Biochemist: The target is thioredoxin from Succinimonas: MSEVIEIDDSVFDEKVFQNKKPVLVDFYAKWCGPCRMLAPVIAEVAGETQDMDFCSVDIEKAPALAAKFGIRNIPTLLLFNGNDLVARQTGALAKPQLKEFINQAL

The starting antibody Fv is: VH: EVQLVESGGGLVQPGGSLRLSCATSGFTFSTYLMSWVRQAPGKGLVWIGEVMADDSLKNYTPSLKDQFTISRDNAKNTLYLQMNSLRAEDTAVYYCTREGNHWKKDEEDREDYWGQGTLVTVSS VL: DIQMTQSPSSLSASVGDRVTITCRASQDIQNVLNWYQQKPGKAPKLLIYYASSLASGVPSRFSGSGSGTDFTFTISSLQPEDIATYYCQQDFNAVLTFGQGTKLEIK

Folding the sequences together gives this model.
């Protein structure tokens, strides 16, 4: 079962770009209400999904990553296959929407 | 002060190609996502695409993807738009943009910046 | 692509009038909607982000509301300098789209 792993600049290449599985990355901030609503939905889906990994990035701890990927709004979900950015979506998703989103990489 | 200055527009024949440039200053270009937007005369705004700070990461409006390529040279603080197989409907003012990061606390980082645009006319 | 439909296409109003423009998204975009003002001959300017947050330096007569698929932009008391075309724009997914615009004229 997958867990949501908090990452930053120092491990991003290892955990995302070099990952053999697709990776969902949740860009968030602790003060962001919609981000707090999204987090448990991601955790639930991660617990049900073994063929991809789930990461989170606190944009205040990793501002260079947020800038690199052009994060204008939070929460923002990025979906990666290795170095390929498969999809991007902003906002808190319900579980069916999140499942539809991650299916783009499966 | 943040400045975006487009250049390279002009008259081009149908089927032709053109490369637009956007010279930037007043901010750390290499850390920002950059975009292109166009507006045909008397028409609305059409987003063309974006390039993230890494020149290899790009998104486009799907109908324009095969015709347009966005690139950047971070050493020269310059954004590019390569336009190929141009048609009359590609006649427009082309804007480069740096959209604001709404989660940042510095006002400069939250503000949108647009150039004044460069006109491309596709005509025989 | 997420389609954005504005209403009306154009309108004419007097100085001091309350002006309302609507924008409908083809799918739920939550509150990830921007409003832009474009004055004649100028580049667009961001007025509102996150459906209701005013951008820096934007007068308080401008406001926005809505979530999901239906959004409203309001000028509480129209001023002469508000002659412009107004665009909504979604930033919900990777392909950004604008509404077709609403041209506002002063009587």
């Amino acid at each position: 079962m997958s867990e949501v792993i908090e990452i930053d600049d120092s491990v991003f290449d290892e955990k995302v770009f070099q990952n053999k599985k697709p990776v969902l990355v949740d860009f968030y901030a602790k003060w962001c209400g919609p981000c707090r609503m999204l987090a448990p939905v991601i955790a639930e889906v991660a617990g049900e999904t073994q063929d991809m990994d789930f990461c989170s990035v606190d944009i205040e701890k990793a501002p260079a990553l947020a800038a690199k990927f052009g994060i204008r709004n939070i929460p923002t979900l990025l979906l990666f296959n290795g170095n390929d950015l498969v999809a991007r979506q902003t906002g808190a998703l319900a579980k069916p929407q999140l499942k539809e989103f991650i299916n783009q990489a499966l | 002060e943040v400045q975006l200055v487009e250049s390279g527009g002009g008259l081009v024949q149908p089927g032709g190609s053109l490369r637009l440039s956007c010279a930037t200053s007043g901010f750390t270009f290499s850390t920002y996502l950059m975009s292109w937007v166009r507006q045909a005369p008397g028409k609305g705004l059409v987003w063309i695409g974006e390039v993230m700070a890494d020149d290899s990461l790009k998104n486009y409006t799907p109908s324009l993807k095969d015709q347009f390529t966005i690139s950047r040279d971070n050493a020269k603080n310059t954004l590019y738009l390569q336009m190929n197989s141009l048609r009359a409907e590609d006649t427009a003012v082309y804007y480069c943009t740096r959209e604001g990061n709404h989660w940042k606390k510095d006002e400069e980082d939250r503000e949108d910046y647009w150039g004044q645009g460069t006109l491309v006319t596709v005509s025989s | 692509d997420i389609q954005m439909t504005q209403s009306p296409s154009s309108l004419s109003a007097s100085v001091g009038d309350r002006v309302t423009i609507t924008c409908r998204a083809s799918q739920d975009i939550q509150n990830v909607l921007n409003w832009y003002q474009q004055k004649p001959g100028k580049a667009p300017k961001l007025l509102i982000y996150y459906a209701s947050s005013l951008a820096s330096g934007v007068p308080s007569r401008f406001s926005g509301s809505g979530s999901g698929t239906d959004f409203t932009f309001t000028i509480s008391s129209l001023q002469p300098e508000d002659i412009a075309t107004y665009y909504c724009q979604q930033d919900f997914n990777a392909v950004l789209t604008f509404g077709q615009g609403t041209k506002l004229e002063i009587k």

Every structure and binding outcome discussed here is computed rather than measured.

With each chain numbered sequentially, does heavy p.Leu33Arg plus heavy p.Gly100Gln disrupt association with the target?

Structural biologist: No, predicted association is about the same, and the starting design remains the running best. Heavy Arg33 rests against target Gly70, as leucine does, but brings positive charge near target Arg72 and Arg88. Heavy Gln100 only grazes the target. Heavy Glu50 loses its salt bridge to target Arg72, perhaps offset by new contacts with target Ala67 and Asn73.

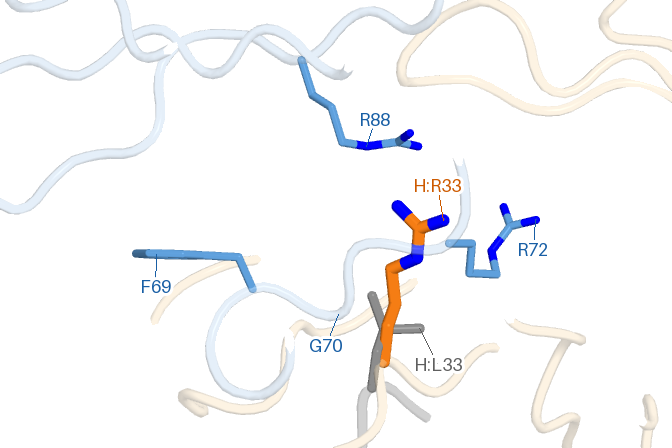
Heavy p.Leu33Arg, with the old side chain gray, the new one orange, and target Phe69, Gly70, Arg72 and Arg88 blue. Each close-up shows one of several predicted models, with close polar atoms joined by dashes; a bond that most other predictions lack is treated as absent in the text.

Biochemist: Does heavy p.His102Ser with heavy p.Trp103Met make a weaker binder?

Structural biologist: Yes, a far weaker one by prediction. Heavy His102 makes a backbone hydrogen bond with target Arg72, while heavy Trp103 nestles among target Trp31, Ile59, Ala66, Ile71, Arg72 and Ile74. The variant cannot be placed reliably on the target. Losing the large ring probably matters, though the two mutations are not separated here.

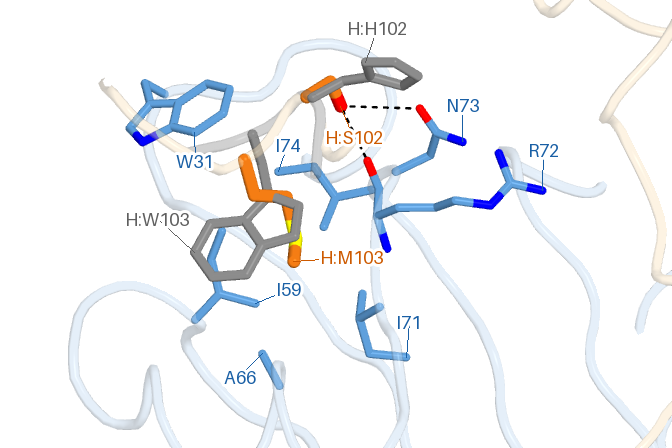
Heavy p.His102Ser and p.Trp103Met, with target Trp31, Ile59, Ile71, Arg72 and Ile74.

Biochemist: Does heavy p.Trp103Arg alone retain, exceed or fall short of the running best's binding?

Structural biologist: It is predicted to fall far short, again without a dependable binding orientation. Arginine is long, but its charged tip presumably cannot replace a broad aromatic ring on this largely hydrophobic patch.

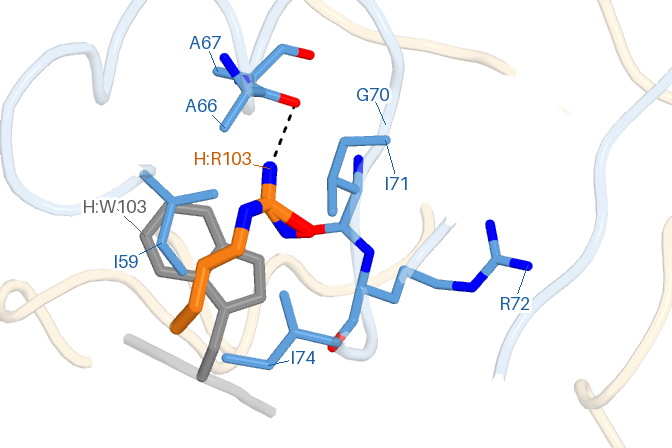
Heavy p.Trp103Arg, with target Ile59, Ala66, Ile71, Arg72 and Ile74.

Biochemist: Does heavy p.Thr31Asn lose or gain affinity?

Structural biologist: Neither, as computed, so it is not kept. Both small polar residues only brush target Ala67 and Lys68.

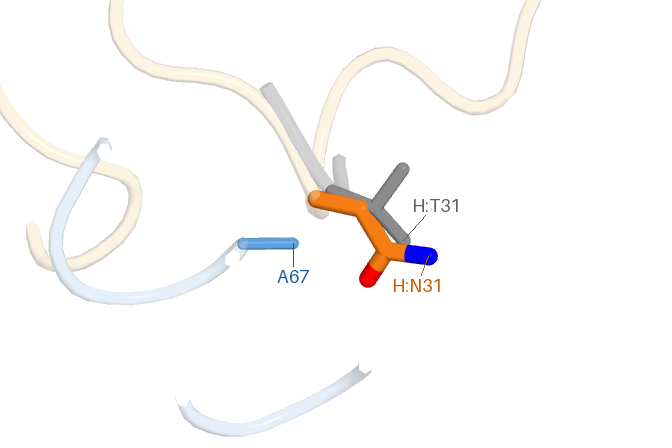
Heavy p.Thr31Asn, with target Ala67.

Biochemist: In the model, does heavy p.Asn101Glu tighten or loosen the complex?

Structural biologist: It tightens the modelled complex and becomes the running best. Both residues skim target Ile71 and Arg72, and glutamate also just reaches target Ala67. Its negative charge may suit the nearby arginine, but the contacts do not explain the gain: elsewhere, packing against target Trp31 and Ala92 is lost.

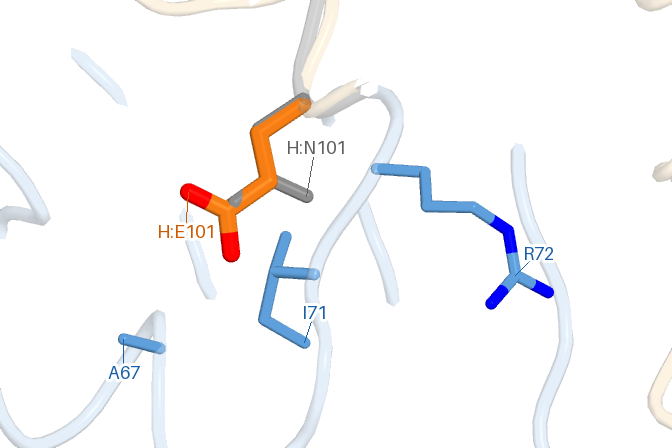
Heavy p.Asn101Glu, with target Ala67, Ile71 and Arg72.

Biochemist: Would heavy p.Leu57Ile with light p.Phe92Arg be a step backward?

Structural biologist: No, a predicted step forward, and both are carried on. Heavy residue 57 moves from target Phe69 to target Phe17 and Leu85. Light Arg92 preserves the packing against target Gln89 and the backbone pairing with target Thr90. It gives up a backbone hydrogen bond to that glutamine, but its side chain donates hydrogen bonds to the target backbone at Thr90 and Ala92, which phenylalanine cannot do. Either mutation could be responsible.

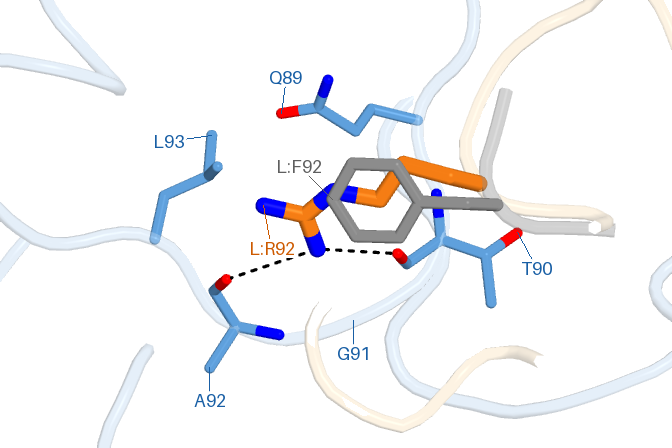
Light p.Phe92Arg, with target Gln89, Thr90 and Ala92.

Biochemist: Does heavy p.Tyr32Phe with the reversion light p.Arg92Phe disrupt association?

Structural biologist: No, modelled association is essentially unaffected, and the running best stands. Heavy residue 32 loses its contact with target Ala67. Light Phe92 keeps the backbone pairing and trades arginine's side-chain hydrogen bonds for packing against target Thr90 and Leu93, possibly an even exchange.

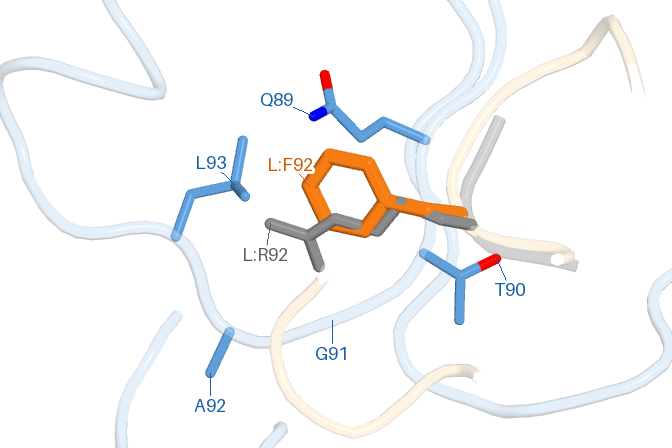
Light p.Arg92Phe, with target Gln89, Thr90, Ala92 and Leu93.

Biochemist: On the present running best, does heavy p.Thr31Asn weaken binding?

Structural biologist: Predicted binding is no weaker, just equivalent, so threonine stays. This position now shares a backbone-to-backbone hydrogen bond with target Lys68, which forms with either side chain.

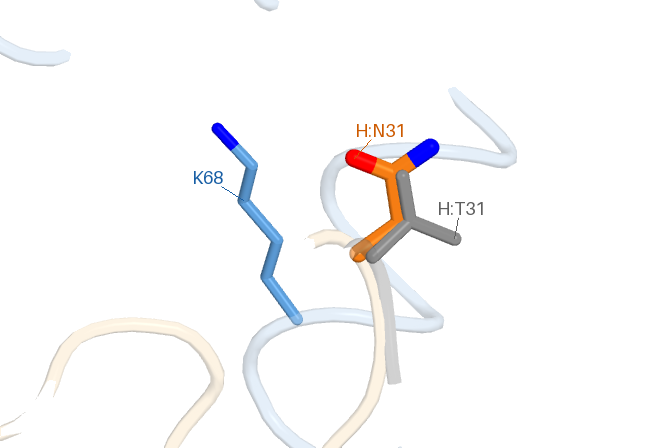
Heavy p.Thr31Asn, with target Lys68.

Biochemist: Does light p.Asp28Arg with light p.Asp91Glu match, exceed or fall short of the running best?

Structural biologist: It falls short in the prediction. Light residue 28 loses its faint contact with target Gln97. Light Glu91 keeps the salt bridge to target Arg72 and adds a hydrogen bond to target Asn73, but heavy Glu50 and light Leu96 both lose their hold on that arginine. The longer acid may unsettle this cluster, although neither mutation is tested alone.

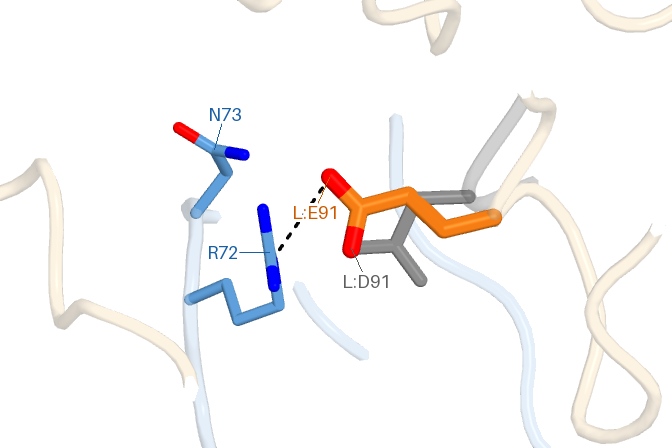
Light p.Asp91Glu, with target Arg72 and Asn73.

Biochemist: Does light p.Arg92Glu lose or gain affinity?

Structural biologist: It loses a great deal of predicted affinity. Glutamate keeps the backbone pairing with target Thr90 and hydrogen-bonds to target Gln89, but arginine's side-chain bonds to the target backbone disappear. Light Asp91 and Leu96 also stop packing against target Arg72. Since phenylalanine lacks those hydrogen bonds too and seems tolerated, negative charge is the likelier problem.

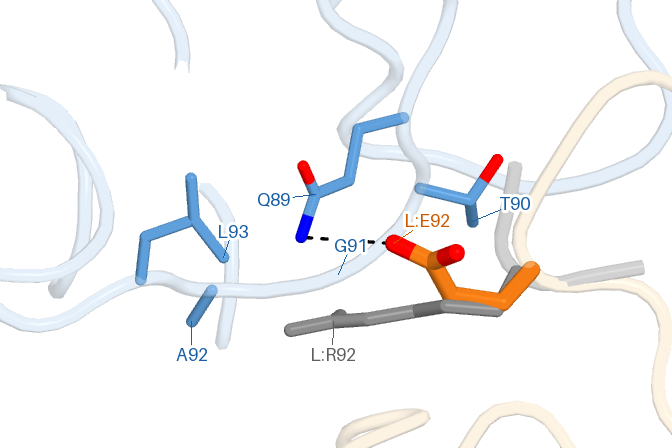
Light p.Arg92Glu, with target Gln89, Thr90 and Ala92.

Biochemist: Does heavy p.Ile57Met with heavy p.Glu99Leu tighten or loosen the complex?

Structural biologist: The pair tightens the computed complex, giving a new running best. Flexible heavy Met57 reaches target Phe69 and Phe80 as well as Phe17 and Leu85. Heavy Leu99 gives up a salt bridge with target Arg72 but still lies against it. Better hydrophobic packing may outweigh the lost charge pair, though each mutation's share is unknown.

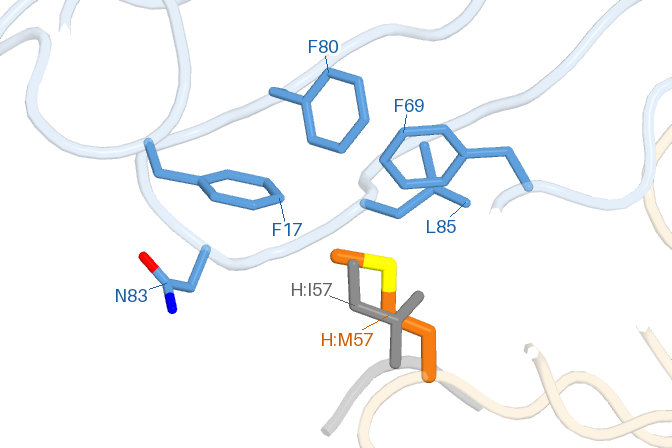
Heavy p.Ile57Met, with target Phe17, Phe69, Phe80 and Leu85.

Biochemist: Would heavy p.Gly100Ser be a step backward?

Structural biologist: Yes, predicted binding worsens. Either residue hardly meets target Arg72, but with serine, heavy Met57 loses target Leu85 and heavy Trp103 loses target Trp31. The effect looks indirect, perhaps through the shape of CDR-H3.

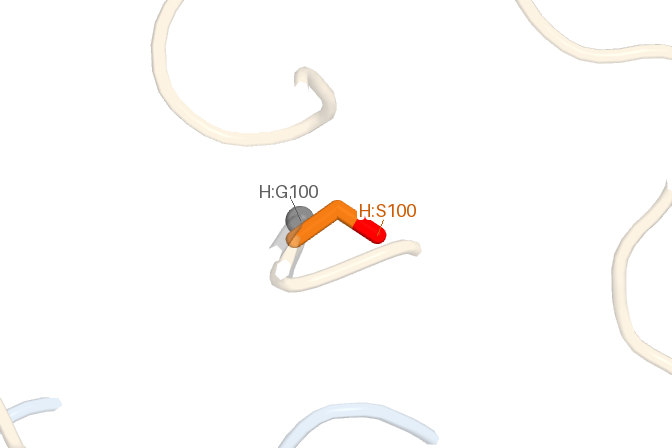
Heavy p.Gly100Ser, with no target residue close enough to be drawn.

Biochemist: Does heavy p.Leu33Ala disrupt association?

Structural biologist: No, it promotes association in the model and is carried forward. Leucine sits against target Gly70, whereas alanine scarcely reaches it. The salt bridge from heavy Asp54 to target Lys68 also goes, as does packing between heavy Trp103 and target Trp31. These losses leave the improvement unexplained.

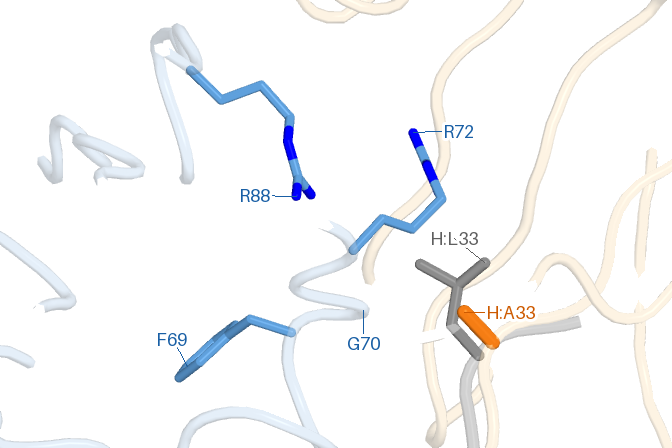
Heavy p.Leu33Ala, with target Phe69, Gly70, Arg72 and Arg88.

Biochemist: Does heavy p.Asp54Glu with heavy p.Gly100Gln make a weaker binder?

Structural biologist: Yes, it is expected to be far weaker. Heavy residue 54 loses a marginal contact with target Lys68, and heavy residue 100 still only grazes target Arg72, which hardly accounts for such a drop. The same glutamine appears in the neutral variant with heavy p.Leu33Arg, so it cannot simply take the blame.

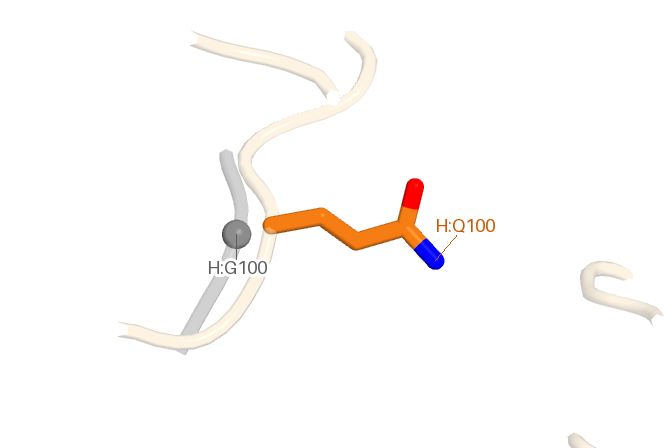
Heavy p.Gly100Gln, with no target residue near enough to be shown.

Biochemist: Does light p.Val32Tyr retain, exceed or fall short of the running best's binding?

Structural biologist: Its computed binding falls short. Tyrosine keeps valine's contact with target Thr90, adds target Asn73 and Gly91, and hydrogen-bonds to the backbone of target Ile74. Despite further gains elsewhere, heavy Met57, Leu99 and Trp103 lose packing against target Phe17, Arg72 and Pro63, respectively. The bulky ring may shift how the heavy chain sits.

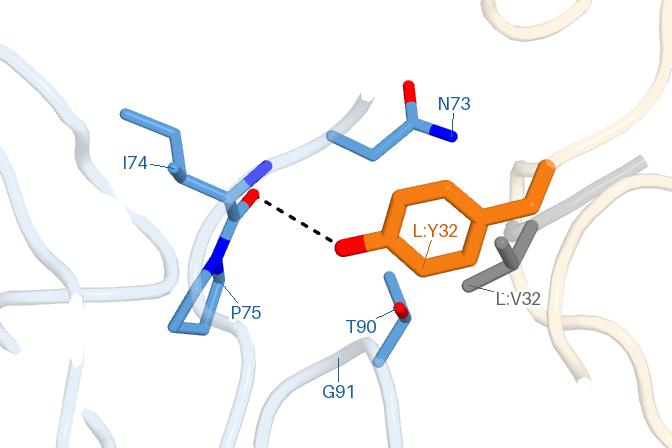
Light p.Val32Tyr, with target Asn73, Ile74, Thr90 and Gly91.

Biochemist: Which design is best overall?

Structural biologist: The one carrying heavy p.Leu33Ala, p.Leu57Met, p.Glu99Leu and p.Asn101Glu, together with light p.Phe92Arg. It is predicted to bind far better than the start, with a confidently modelled interface.

Its sequence is: VH: EVQLVESGGGLVQPGGSLRLSCATSGFTFSTYAMSWVRQAPGKGLVWIGEVMADDSMKNYTPSLKDQFTISRDNAKNTLYLQMNSLRAEDTAVYYCTRLGEHWKKDEEDREDYWGQGTLVTVSS VL: DIQMTQSPSSLSASVGDRVTITCRASQDIQNVLNWYQQKPGKAPKLLIYYASSLASGVPSRFSGSGSGTDFTFTISSLQPEDIATYYCQQDRNAVLTFGQGTKLEIK

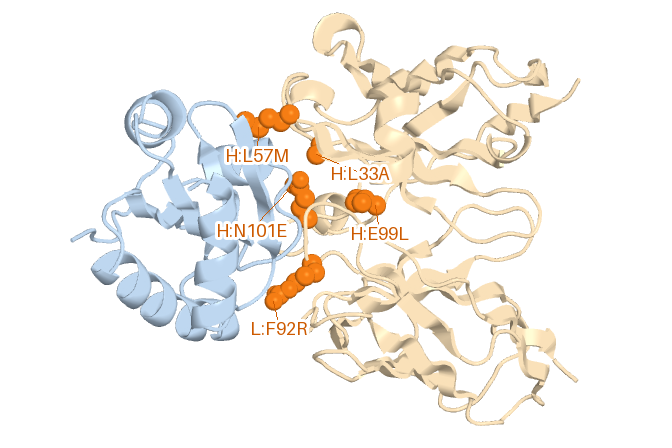
The whole final complex, with the target pale blue, the binder pale orange and side chains that differ from the start as orange spheres.

Biochemist: What does this target want from a binder?

Structural biologist: The predictions favor tryptophan at heavy 103, covering the hydrophobic patch around target Ile59, Ala66 and Ile71. In the best model, target Arg72 is held by two acids, heavy Glu50 and light Asp91, by two leucines, heavy Leu99 and light Leu96, and by the backbone of heavy His102. Methionines at heavy 52 and 57 cover target Phe69, the latter also reaching target Phe17. Light 92 pairs with the backbone of target Thr90 and suits arginine, or apparently phenylalanine. At the margins, alanine is favored at heavy 33 and glutamate at heavy 101.

The predictions argue against arginine at heavy 103, glutamate at light 92, tyrosine at light 32 and serine at heavy 100, where glycine is the safest choice. Methionine at heavy 103 and longer acids at light 91 or heavy 54 are also suspect, though that evidence comes only from paired mutations.